# Mutations in a nanobody designed against ribosomal protein S8

The target was 30S ribosomal protein S8 from a Candidatus Aenigmatarchaeota archaeon.

Target sequence: MSRDTLGEGLTKIRNAENAGHKKCVVKGSKLLKAVLEVMQRYGYVGDLKVIESVPKLIEVELLGKINYCKAIKPRFSVGKNEFVKYEKRFLPGSDIGILIVSTSKGIMSHHEAKKLGIGGKLLAYVY

Starting nanobody (VHH) sequence, numbered sequentially: QVQLVESGGGSVQPGESLRLSCQASGRLSDFIVVAWYRQAPGKQRELVARITEQGITNYGDSAWGRFTISRDNTRNTVYLQMTSLNVEDTAVYYCNGIRLVVSSLGPYEHYWGRGTQVTVSS

This is the structural model for those sequences.
Amino acid sequence: MSRDTLGEGLTKIRNAENAGHKKCVVKGSKLLKAVLEVMQRYGYVGDLKVIESVPKLIEVELLGKINYCKAIKPRFSVGKNEFVKYEKRFLPGSDIGILIVSTSKGIMSHHEAKKLGIGGKLLAYVY
Amino acid sequence: QVQLVESGGGSVQPGESLRLSCQASGRLSDFIVVAWYRQAPGKQRELVARITEQGITNYGDSAWGRFTISRDNTRNTVYLQMTSLNVEDTAVYYCNGIRLVVSSLGPYEHYWGRGTQVTVSS
Repeated sequence: MSRDTLGEGLTKIRNAENAGHKKCVVKGSKLLKAVLEVMQRYGYVGDLKVIESVPKLIEVELLGKINYCKAIKPRFSVGKNEFVKYEKRFLPGSDIGILIVSTSKGIMSHHEAKKLGIGGKLLAYVY
Repeated sequence: QVQLVESGGGSVQPGESLRLSCQASGRLSDFIVVAWYRQAPGKQRELVARITEQGITNYGDSAWGRFTISRDNTRNTVYLQMTSLNVEDTAVYYCNGIRLVVSSLGPYEHYWGRGTQVTVSS
């Protein structure tokens, strides 16, 4: 009985992207939507349409821009100066892809967190 | 106060090129994303192109293969190079930016320029 909407959602998106689909419908949660908004801002997904149903759904436009994405477990705590360690672990290069981080200022990319000088908990990565 | 100001619009014939500019009055490097949108009369606004601070680009279907977005932080300017223009590209083109700041309303401020008209006609 898993309530891991983030992990399940990102897996479904990755599988749909690999299958060449143009859209993917996932279960909505506040956390998953915030992660998808970061991914959208960086061009990994297109439009997001929230479907107000029970359960809430999110329709995600797929752009063919995701090589891989996955939720990070456990959600490692990362200090403001420790992002390079996890970039090397999860991303194919320091300038390729993003880590998505839960911070005191909201959910954002590691680039944004570094610019603000804050750390947080790692949620996911995409490249 | 930070503003985004578009320029470079005008009237051209089909097949011609234009370059639009979006200049930030503050530091462009504070903008994590800058995008061009367009809106033709009676139609919904649509994404044309987007570029991140890291140089990652993304293009809408209407721009595919014909338009190029680039950013020059030293000139505080984002460019949209448009080639092979056709009458369907006639629209007001808007610059949009997301600036990373610390405020009580969250870390993101959104800015829109006033737009620049592009008209393609024979």

All structures and binding changes were computational predictions, and none was measured.

## Round 1: V33Y

The result for V33Y, in CDR1, was a large deterioration in predicted binding. V33 had packed against R41, in a target helix, but the tyrosine variant could not be placed reliably on the target. The larger ring may have been hard to accommodate in this sequence.

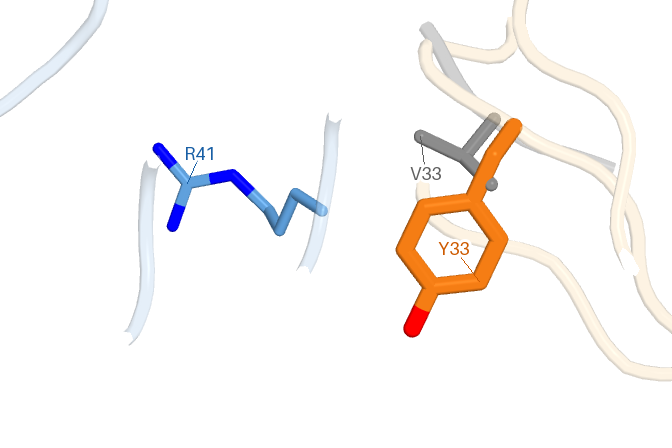
Close-up of V33Y and target R41, with the old side chain in gray, the new one in orange and the target in blue. Dashes in these pictures mark polar contacts in a single prediction; the text follows the consensus of the predictions, so the two can differ.

## Round 2: Q54N

For the Q54N variant, the predicted affinity declined sharply. Q54, in CDR2, had rested against target H111. Asparagine kept the amide but shortened its reach by one carbon. No dependable complex emerged, so the cause remained uncertain.

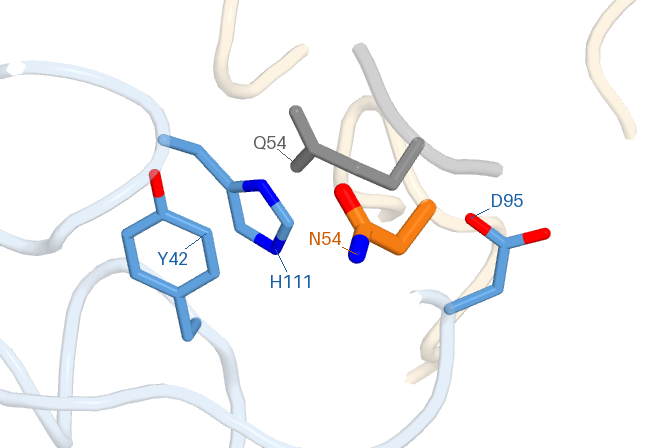
Close-up of Q54N with target Y42, D95 and H111.

## Round 3: R50E and I98W

With R50E and I98W in place, the binder was predicted to fall far short of the parent sequence. R50, in CDR2, had only grazed target Q40, R41 and G43, while the binder's I98, in CDR3, had packed against R41. The variant had no well-defined binding mode. Either the charge reversal or the bulky indole could have been responsible.

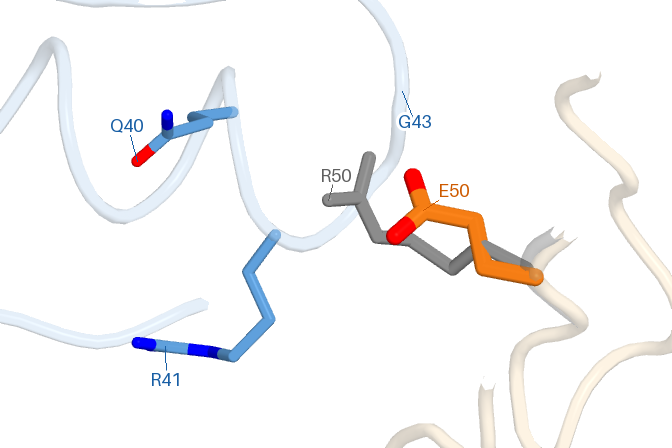
Close-up of R50E, laid onto the parent's pose, with target Q40, R41 and G43.

## Round 4: I56V and P107L

The variant combining I56V and P107L was predicted to bind the target better. In CDR2, I56 had brushed target Y42, and V56 made similarly faint contact with D95. In CDR3, P107 had lain at the fringe of target K105 and M108, whereas L107 packed against K105, plausibly using the nonpolar stem of the lysine.

Binder R50 also gained packing against target G43, and binder N58 lost it. Neither mutation was tested alone, and both were carried forward.

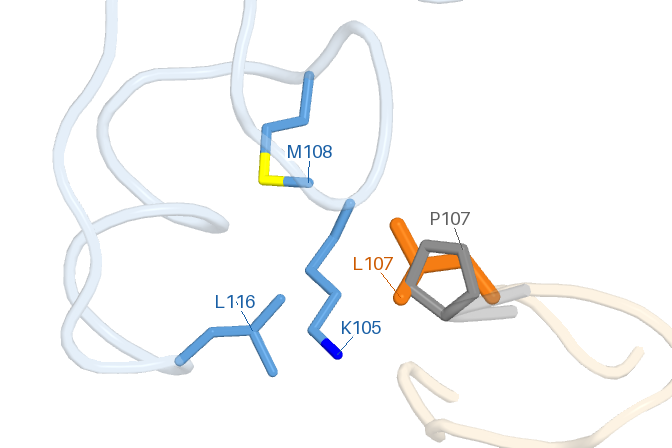
Close-up of P107L with target K105, M108 and L116.

## Round 5: Q54D

The outcome for Q54D was a steep loss of predicted binding. Q54 had still packed against target H111 in the parent sequence, but the aspartate variant found no reliable position. A negative charge may have been unwelcome next to binder E53 and near target D95.

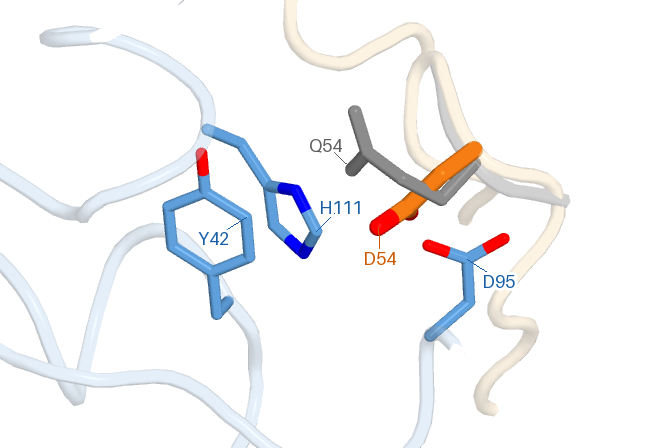
Close-up of Q54D, laid onto the parent's pose, with target Y42, D95 and H111.

## Round 6: Q54N

For Q54N, now alongside V56 and L107, the predicted affinity improved, and the mutation was retained. In place of the glutamine's contact with target H111, N54 packed against Y42 and hydrogen-bonded to Y44. Binder I32 gained packing against Y42, E53 formed a hydrogen bond to it, and R50 formed one to the backbone of target R41. Packing of R50 against G43, and of binder I98 against R41, was lost.

The neutral amide appeared to suit these tyrosines, which offer both ring surfaces and polar groups. The contrast with round 2 showed that its effect depended on the surrounding sequence.

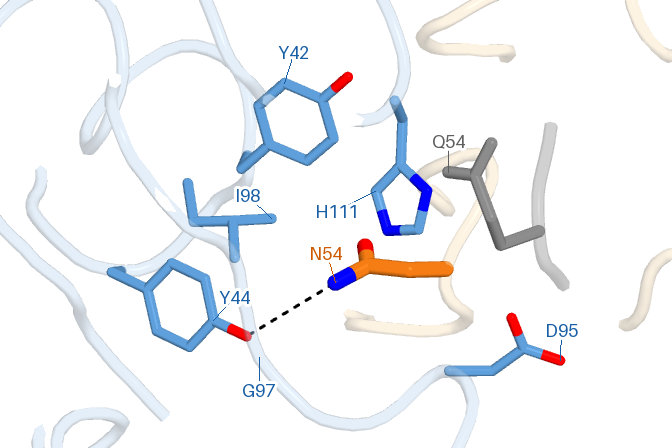
Close-up of Q54N with target Y42, Y44, D95 and H111.

## Round 7: V33Y

With V33Y in place, the binder roughly matched the parent sequence in predicted binding. Y33 made only glancing contact with target R41, where valine had packed, while binder R50 gained a hydrogen bond to the backbone of target Q40. These changes may have offset each other. The tyrosine was tolerated here, unlike in round 1, but was not adopted.

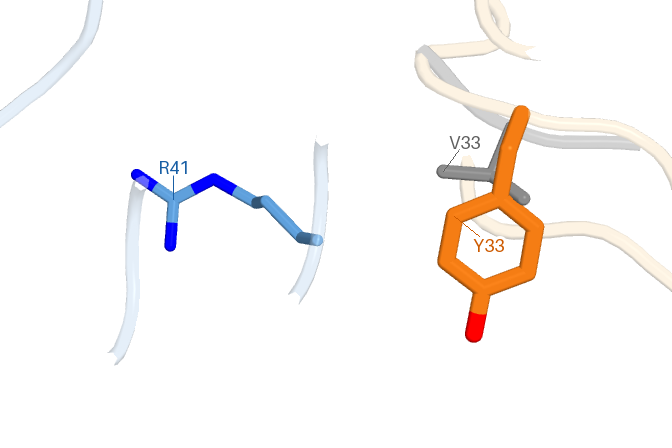
Close-up of V33Y with target R41.

## Round 8: N54R and T57N

The variant carrying N54R and T57N, both in CDR2, was predicted to bind much worse, and its placement was uncertain. N54 had engaged target Y42 and Y44, and T57 had made a backbone hydrogen bond to K65 in a target loop. A long, charged arginine may have fitted poorly in the amide's place, or removing the branched threonine may have altered the local backbone.

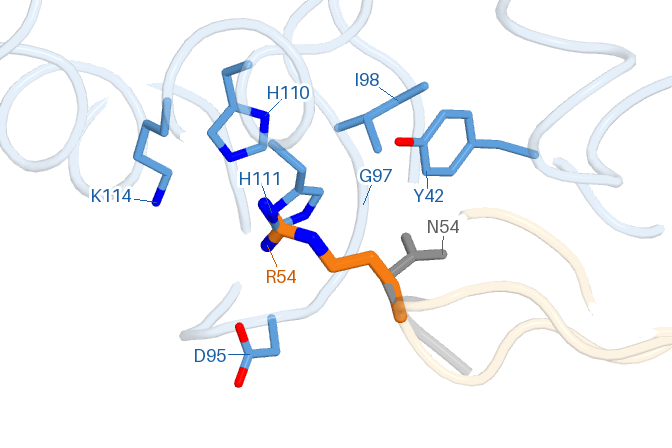
Close-up of N54R, laid onto the parent's pose, with target residues including Y42, D95 and H111.

## Round 9: V33Q and N54Q

The result for V33Q with N54Q was a large drop in predicted binding. V33 had packed against target R41, and N54 had contacted Y42 and Y44. The mutations put a flexible polar side chain at the first position and a longer amide at the second. No credible complex was obtained, and this round could not separate their effects.

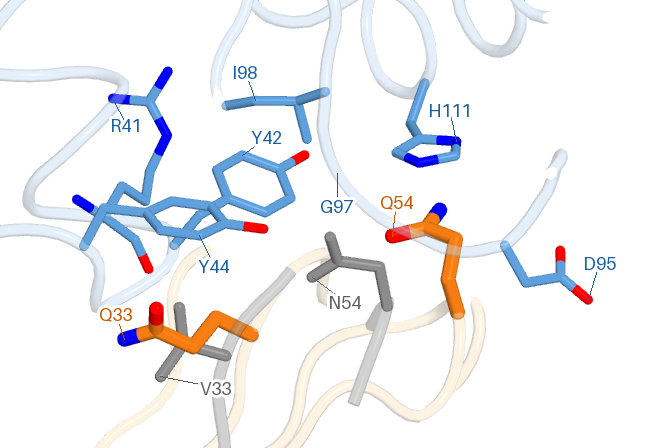
Close-up of N54Q and V33Q with target residues including R41, Y42 and Y44.

## Round 10: V101L

For the V101L variant, the computed affinity fell markedly, and no stable placement was found. V101, in CDR3, had no persistent contact with the target, so contacts did not explain the result. An indirect effect on loop shape was possible, since neighboring L100 packed against the target.

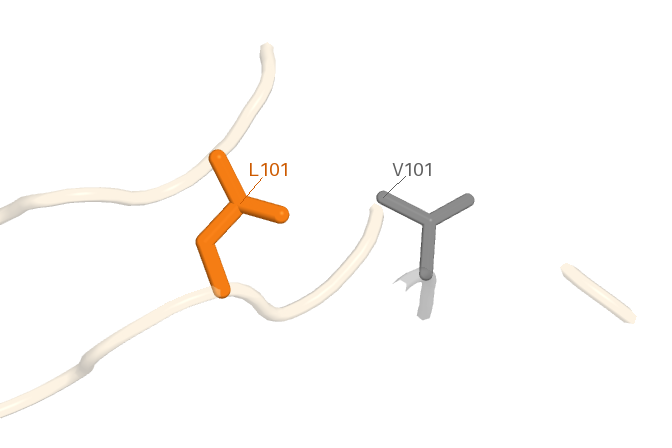
Close-up of V101L, laid onto the parent's pose, with no target residue near enough to be drawn.

## Round 11: T52A

With T52A in place, the binder was predicted to outperform the parent sequence, and the mutation was kept. Alanine packed against target Y42, as threonine had, and binder N58 regained its packing against G43. A methyl group was evidently sufficient at this CDR2 position. The smaller side chain may have let the loop settle closer to the target.

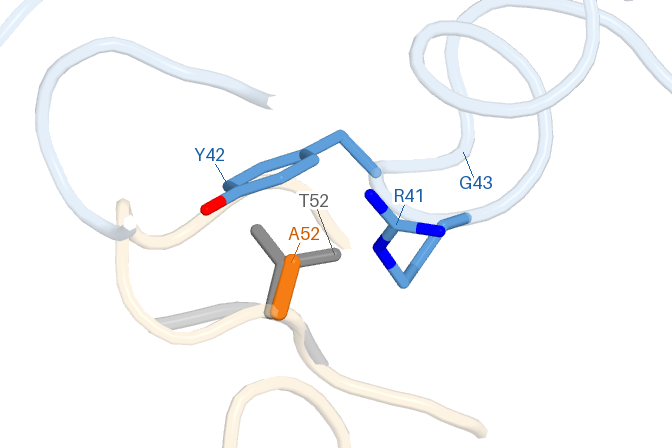
Close-up of T52A with target R41, Y42 and G43.

## Round 12: Y108R

The Y108R variant was predicted to bind the target far worse. Y108, in CDR3, had both packed against and hydrogen-bonded to target R41 and E112, linking two helical segments. With arginine, the binding mode was unresolved. Although it could in principle pair with E112, arginine lacked the aromatic ring and may have been repelled by R41.

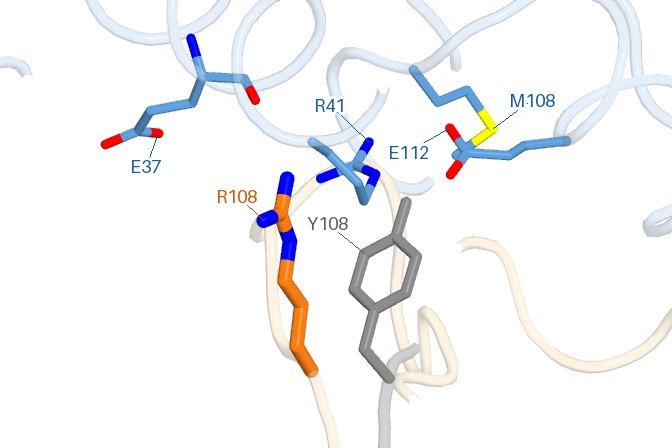
Close-up of Y108R, laid onto the parent's pose, with target E37, R41, M108 and E112.

## Round 13: V33Y and I98L

The outcome for V33Y with I98L was improved predicted binding, and both mutations entered the parent sequence. Y33 packed against target R41, as valine had. Binder I98 had lacked a steady contact since round 6, and L98 restored packing against R41. An aromatic ring and a differently branched aliphatic side chain plausibly suited the arginine's flat head and nonpolar stem.

V33Y alone had made little difference in round 7, but that preceded T52A, so the gain could not be assigned to I98L alone.

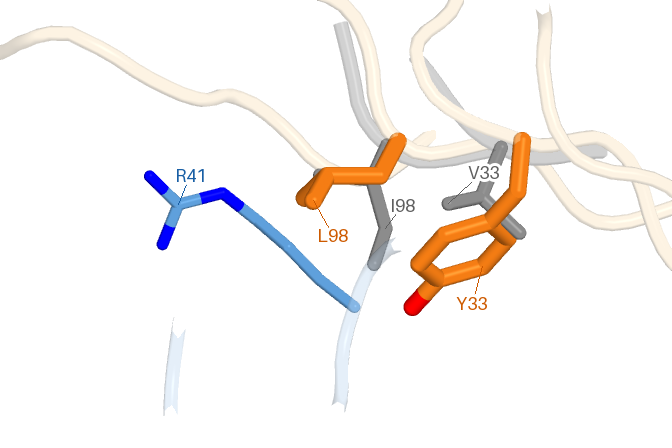
Close-up of V33Y and I98L with target R41.

## Round 14: N54Q

For the N54Q variant, the predicted affinity held about steady, and N54 was kept. Glutamine preserved the packing against target Y42 and the hydrogen bond to Y44. It added packing against Y44 and a hydrogen bond to the Y42 backbone, while binder V56 gained packing against target K65. The additional contacts brought no clear benefit, and either amide appeared acceptable in this background.

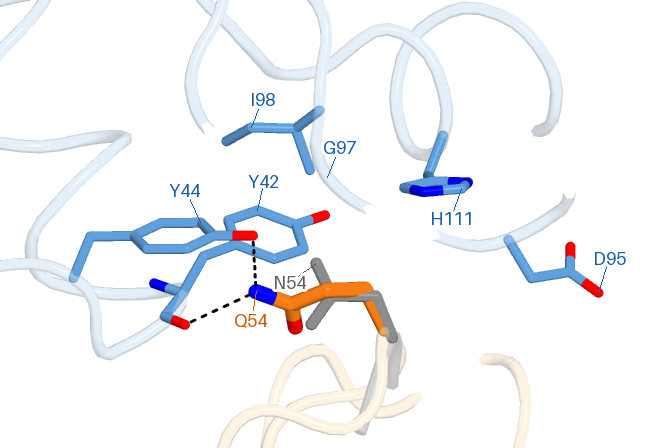
Close-up of N54Q with target Y42, Y44, D95 and H111.

## Round 15: S29R and Y108L

With S29R and Y108L in place, the binder greatly underperformed the parent sequence in predicted binding and could not be positioned with confidence. S29, in CDR1, had made a backbone hydrogen bond to target K115, and Y108 had bridged R41 and E112. Leucine could not reproduce the tyrosine's side-chain hydrogen bonds, a loss consistent with round 12. However, an arginine near positively charged K115 may also have contributed.

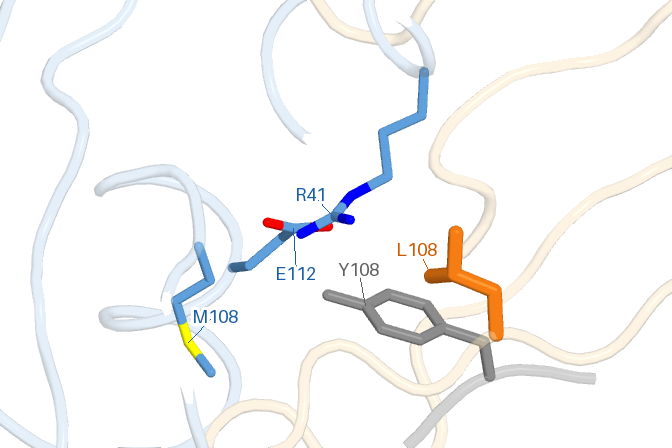
Close-up of Y108L, laid onto the parent's pose, with target R41, M108 and E112.

## Final design and target preferences

The best design came from round 13 and carried V33Y, T52A, Q54N, I56V, I98L and P107L. It was predicted to bind far better than the starting nanobody, with a confidently modelled interface.

Final sequence: QVQLVESGGGSVQPGESLRLSCQASGRLSDFIYVAWYRQAPGKQRELVARIAENGVTNYGDSAWGRFTISRDNTRNTVYLQMTSLNVEDTAVYYCNGLRLVVSSLGLYEHYWGRGTQVTVSS

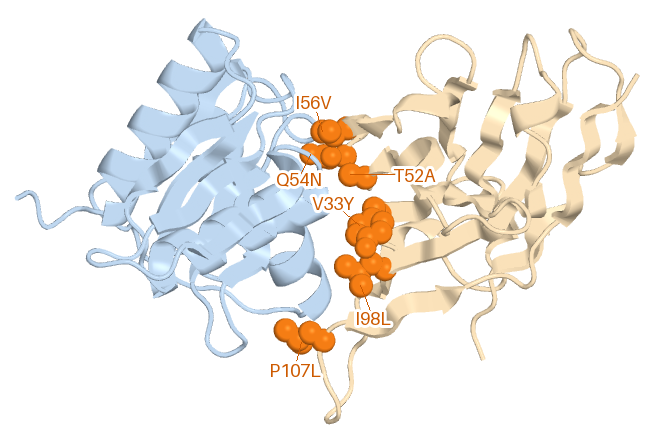
The whole final complex, with the target in pale blue, the binder in pale orange and side chains that differ from the start as orange spheres.

The predictions favored surrounding target R41 with nonpolar and aromatic side chains, supplied by binder I32, Y33, L98 and Y108. Y108 also hydrogen-bonded to R41 and E112, and both variants lacking it fared poorly. Along the target helix bearing E112, K115 and L116, binder L100 provided packing, E53 formed a salt bridge with K115, and the S29 backbone hydrogen-bonded to that lysine. L107 added packing against target K105 and L116.

Around target Y42, G43 and Y44, the predictions favored a small residue at binder position 52 and a neutral amide at 54, with V56 packing alongside. Binder R50 and N58 hydrogen-bonded to the target backbone between Q40 and G43, and the T57 backbone bonded to K65.

The predictions argued against aspartate at binder position 54, arginine at 108 and leucine at 101. They also disfavored the pairs R50E/I98W, N54R/T57N, V33Q/N54Q and S29R/Y108L, without establishing individual blame. Preferences at positions 33 and 54 shifted with the rest of the binder, so a mutation disfavored in one sequence could merit retesting once its neighbors had changed.